# Editing a minibinder against a Mesorhizobium pentapeptide repeat protein

The target, a pentapeptide repeat-containing protein from an unclassified Mesorhizobium (possibly a single domain of it): MADEIDLELVRSGAKDLSRTDLRHADLTGRDFSGADFSGAKLDRIRAKDANLSGANLSSASIVGADFFHANLTAAILPSVMVAVKITPT

The starting 92-residue minibinder: SPSKPKEGTVKHKGFIIHFIFYKDENGDVIFLINVRPKKGKKEMTEEERKIAKKIAKKIAKKMKEHENKVYRLALSKEPEKAVADFIKKILN

This is the structural model for those sequences.
Amino acid sequence: MADEIDLELVRSGAKDLSRTDLRHADLTGRDFSGADFSGAKLDRIRAKDANLSGANLSSASIVGADFFHANLTAAILPSVMVAVKITPT
Amino acid sequence: SPSKPKEGTVKHKGFIIHFIFYKDENGDVIFLINVRPKKGKKEMTEEERKIAKKIAKKIAKKMKEHENKVYRLALSKEPEKAVADFIKKILN
């Protein structure tokens, strides 16, 4: 579960979020452009439609994180990520 | 209505493929696929990133080529295992 102090940093609009514990947080639609998430615990966050352009997620944990429709342009990621939409015919 | 996300892993040639999938509000199944080297803490080298990209692109391509099969597997009785087996087969 996310650390409450770290959640307050997010709510304040802080861009230095390195080594924060935000596991399971709902970050849907938030603007994190240019933010520093290096070393953060981001497991199972909901980050749909979030703006993570230019964000630094190096060494972050993103197990189970949902980045669907997030803007990841120029972001530094700890893994190669791809989204696939499967539509039945 | 959206379904609870399901997940699994596949290991391939020193890489870990972690996948998450769920059914969205429109009835589509969304897959999120992460590929990284098994080595843990260290950032990827450029060579490792190139290999991980090839793996990720191959999985995405094969899922789209077999879209109806993948949809059926994602909704099966043991969907995590079924999807993992599909990924293992296409990487073999």

The site centred on a largely hydrophobic target strand, V80 to I86, which paired backbone to backbone with the binder's third strand. The binder's helices covered target V80, V82, V84 and I86, while its sheet met the target loop from V63 to F68.

All structures and binding effects here were computed, not measured. Each trial applied script-chosen swaps to the template, the best design so far.

## Trial 1: E to P at position 7, I to R at position 20

Binder E7 formed a salt bridge with target R44, and I20 rested on target G64. The pair of swaps was predicted to be neutral, leaving the template unchanged. R20 hydrogen-bonded to the target backbone at G64 and A65, perhaps offsetting the lost salt bridge and lost contacts with target S79 and M81.

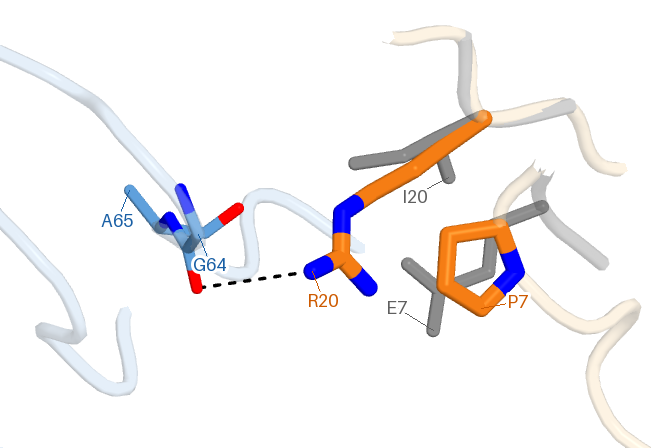
E to P at position 7 and I to R at position 20, with old side chains gray, new ones orange and target G64 and A65 blue. Throughout, dashed lines are the polar contacts of just the one model drawn; the description keeps to bonds found in a majority of the models.

## Trial 2: E to I at position 67, Y to K at position 71

In the binder's second helix, E67 touched target I86 and T87, and Y71 lay against target I86 and P88. The modelled interaction got weaker. No reliable pose emerged, though removing aromatic cover from two nonpolar residues is a plausible cost.

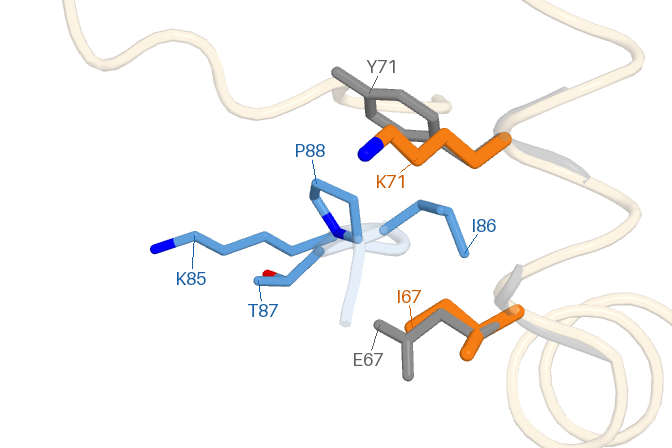
E to I at position 67 and Y to K at position 71, overlaid on the template pose beside target K85 to P88.

## Trial 3: L to M at position 32

L32, on the binder's pairing strand, contacted target D66 and A83. With methionine, the modelled interaction became much stronger, and this design became the template. M32 kept both contacts and added target F67 and F68, while binder I20 reached target D66. The longer, flexible side chain probably fitted the aromatic patch better.

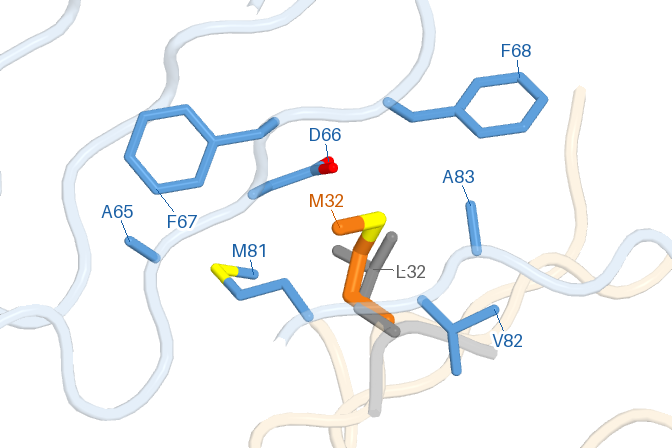
L to M at position 32, with target D66, F67, F68 and A83.

## Trial 4: M to I at position 32, I to V at position 33

M32 spanned target D66 to F68 and A83, while I33 paired with and leaned on target V82. Together the swaps were predicted to be deleterious. V33 preserved its contacts, but I32 traded target D66 and F67 for M81. Shorter reach may explain this, though neither swap was tested alone.

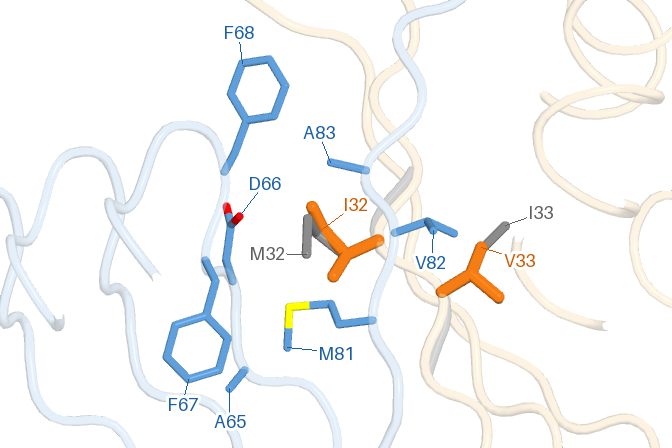
M to I at position 32 and I to V at position 33, with target A65 to F68 and M81 to A83.

## Trial 5: E to P at position 67

Besides touching target I86 and T87, binder E67 hydrogen-bonded to the latter's backbone. Proline left the modelled interaction about the same and was not kept. P67 only grazed those residues, and binder K64 lost its bond to the target K85 backbone, suggesting these contacts were dispensable.

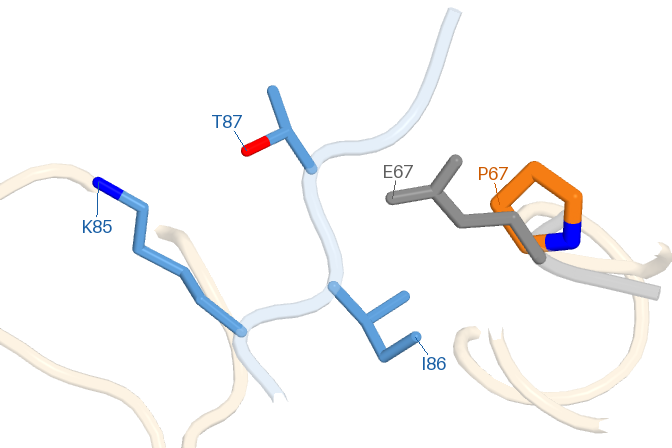
E to P at position 67, with target K85, I86 and T87.

## Trial 6: Y to H at position 22

Y22, on the template's second strand, pressed against target D66 and hydrogen-bonded to it. Histidine was predicted to be strongly deleterious. H22 touched target F68 instead, binder M32 lost target D66, and binder H18 lost target V63. Histidine was probably too short to replace tyrosine's bond.

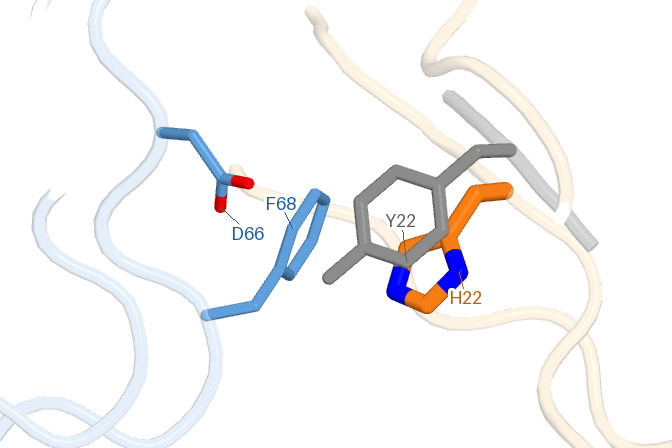
Y to H at position 22, with target D66 and F68.

## Trial 7: R to I at position 36

Binder R36 made only glancing contact with target S79. The swap weakened the modelled interaction. I36 brushed target V63 and S79, and these faint contacts do not explain the result.

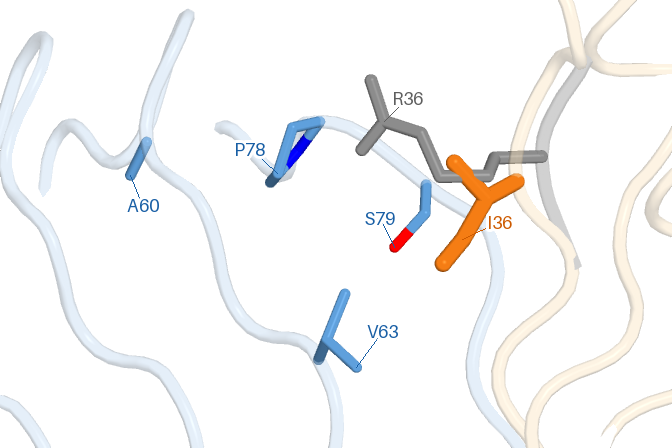
R to I at position 36, with target V63 and S79.

## Trial 8: I to P at position 30

I30, on the pairing strand, sat against target F68 and K85. Proline here was predicted to be deleterious. P30 retained only F68, and binder Y22 and M32 both lost target D66. Proline's constrained backbone may have distorted the sheet.

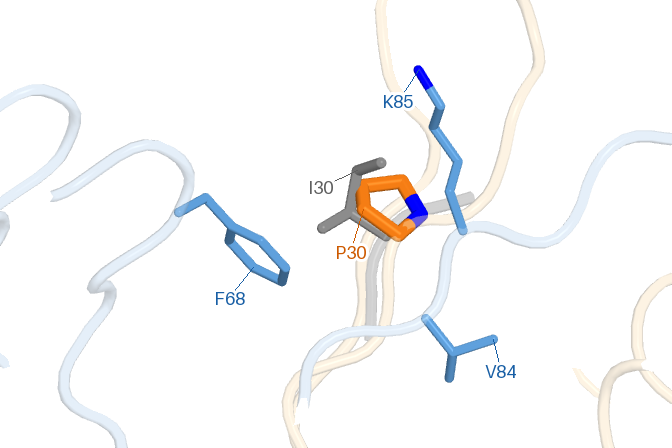
I to P at position 30, with target F68, V84 and K85.

## Trial 9: A to E at position 52

A52, in the binder's first helix, nestled against target V80. The modelled interaction got much weaker, and the binder could not be placed with confidence. A larger, charged side chain probably did not fit this close hydrophobic contact.

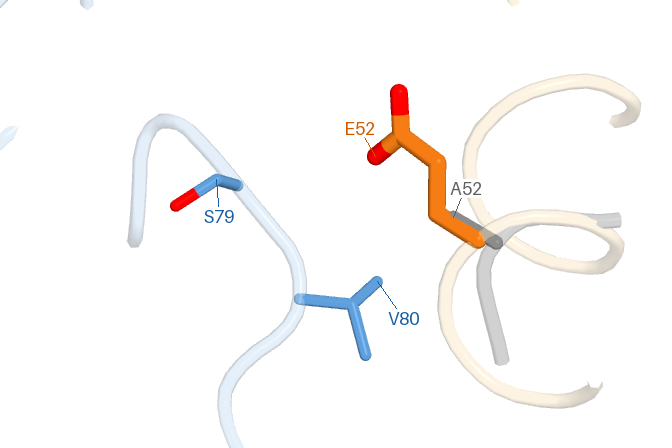
A to E at position 52, overlaid on the template pose beside target S79 and V80.

## Trial 10: F to Y at position 31, A to P at position 52

Binder F31 paired with target V84 and touched target I86, while A52 met target V80. This combination was predicted to be highly deleterious and gave no dependable pose. Proline may have disrupted the helix, or the added hydroxyl may have suited its nonpolar surroundings poorly.

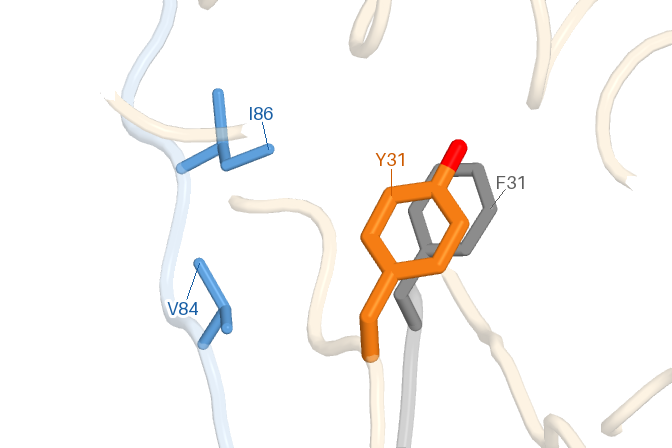
F to Y at position 31, with target V84 and I86.

## Trial 11: M to L at position 32, E to R at position 67

M32 reached target D66 to F68 and A83, and E67 met target I86 and T87. A much weaker modelled interaction followed. L32 kept only A83, R67 kept only I86, and binder I20 and Y22 lost target D66. Given trial 3, restoring leucine probably accounted for much of the drop.

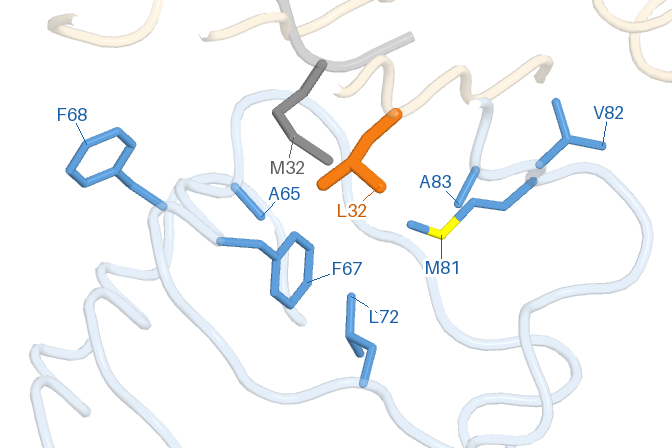
M to L at position 32, with target F67, F68 and A83.

## Trial 12: D to T at position 28

At the start of the pairing strand, D28 touched target K85 and hydrogen-bonded to target T87. Threonine was predicted to be deleterious. T28 kept K85 but lost T87, and binder M32 shifted from target D66 to M81. These losses apparently outweighed a new bond from binder H18 to the target G64 backbone.

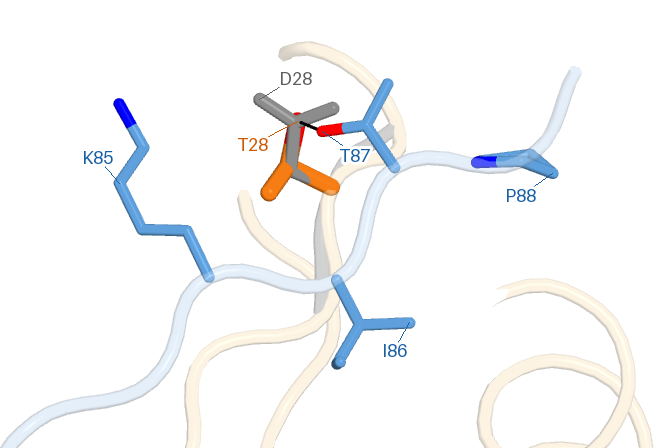
D to T at position 28, with target K85 to P88.

## Trial 13: D to K at position 28, V to P at position 35

D28 contacted target K85 and T87, while V35 formed a backbone hydrogen bond with target V80. The modelled interaction weakened sharply, leaving no trustworthy pose. Lysine could repel target K85, and proline lacks the amide hydrogen used in strand pairing, so either could be responsible.

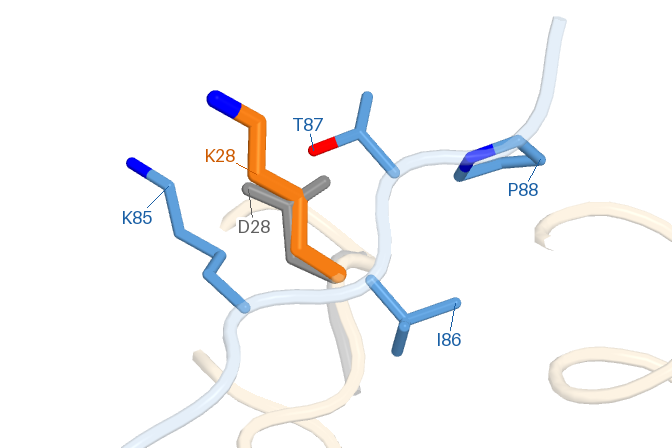
D to K at position 28, overlaid on the template pose beside target K85 to P88.

## Trial 14: Y to R at position 22

Binder Y22 hydrogen-bonded to target D66. Arginine made the modelled interaction weaker. R22 formed a salt bridge with D66 and touched target F68, but binder M32 lost target F68 and A83. The charge pair may have come at the expense of neighbouring packing.

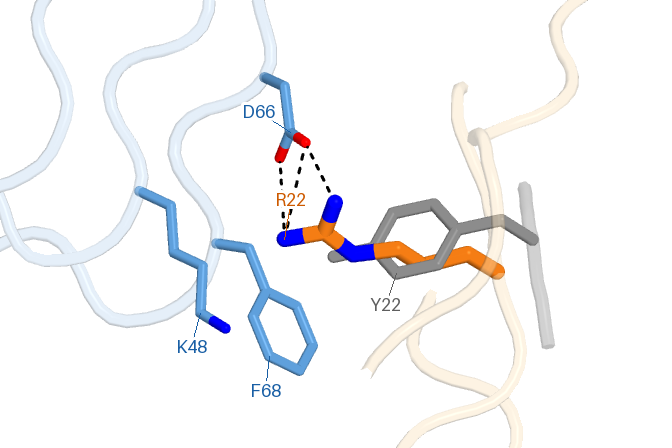
Y to R at position 22, with target K48, D66 and F68.

## Trial 15: Y to F at position 22

This swap removed only the hydroxyl through which Y22 bonded to target D66. It was predicted to be strongly deleterious. F22 scarcely reached D66, and binder M32 lost it too. A polar link to D66 therefore seems important, which would also explain why arginine cost less than histidine or phenylalanine.

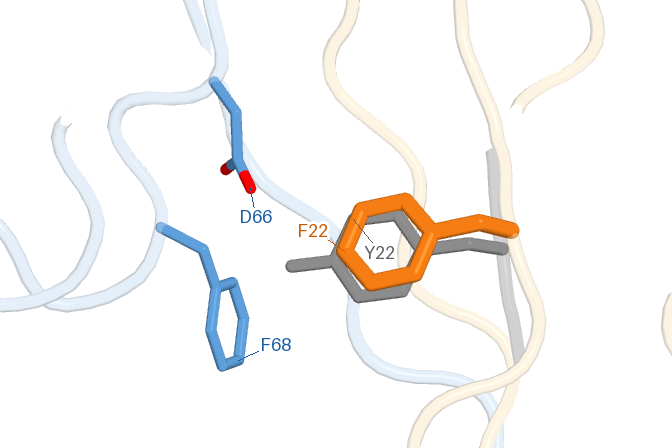
Y to F at position 22, with target D66 and F68.

## Trial 16: V to E at position 35

Binder V35 paired with the backbone of target V80. With glutamate, the modelled interaction became far weaker and the pose uncertain. A charged residue less suited to strands may have unsettled this end of the pairing.

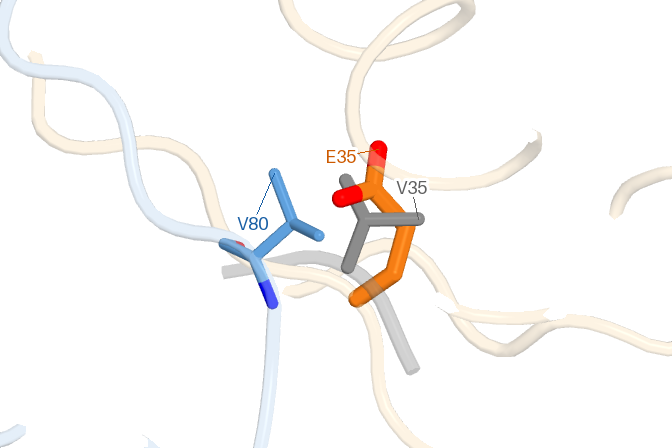
V to E at position 35, overlaid on the template pose beside target V80.

## Trial 17: V to I at position 35, E to P at position 67

V35 paired with target V80, and E67 contacted target I86 and T87. The swaps were predicted to be beneficial, and both entered the template. I35 kept the backbone bond, and neighbouring N34 gained a hydrogen bond to the target I62 backbone. P67 again made little contact, and binder K64 lost its bond to target K85. Since proline alone was neutral, the larger, strand-friendly isoleucine is the likelier contributor, although it was never tested alone.

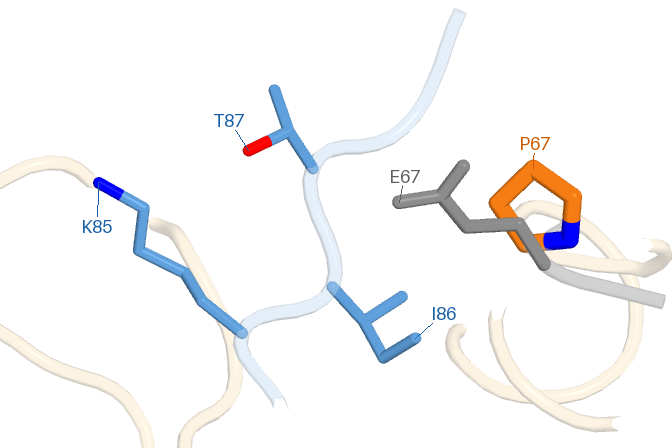
E to P at position 67, with target K85, I86 and T87.

## The final design

The best design overall: SPSKPKEGTVKHKGFIIHFIFYKDENGDVIFMINIRPKKGKKEMTEEERKIAKKIAKKIAKKMKEHPNKVYRLALSKEPEKAVADFIKKILN

It carried L to M at position 32, V to I at position 35 and E to P at position 67. Its modelled interaction was much stronger than the starting design's, with a confidently predicted interface.

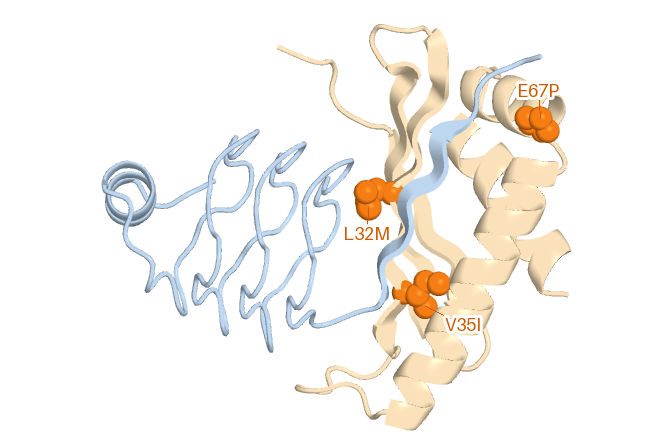
The final complex, with the target pale blue, the binder pale orange and the changed side chains as orange spheres.

## What this target wants from a binder

The predictions favor an unbroken strand in which binder positions 29, 31, 33 and 35 pair with target I86, V84, V82 and V80. Helix residues cover those nonpolar side chains, including small A52 at one end and aromatic Y71 at the other. Position 35 appears to suit a branched hydrophobic residue such as isoleucine.

Beside the strand, they favor methionine at binder position 32 against target F67 and F68, tyrosine at 22 bonding to target D66, and aspartate at 28 beside target K85 and T87. Position 67 tolerates proline. The predictions argue against proline in the pairing strand, glutamate at 35 or 52, isoleucine in place of R36, and swaps that give up the polar link to target D66.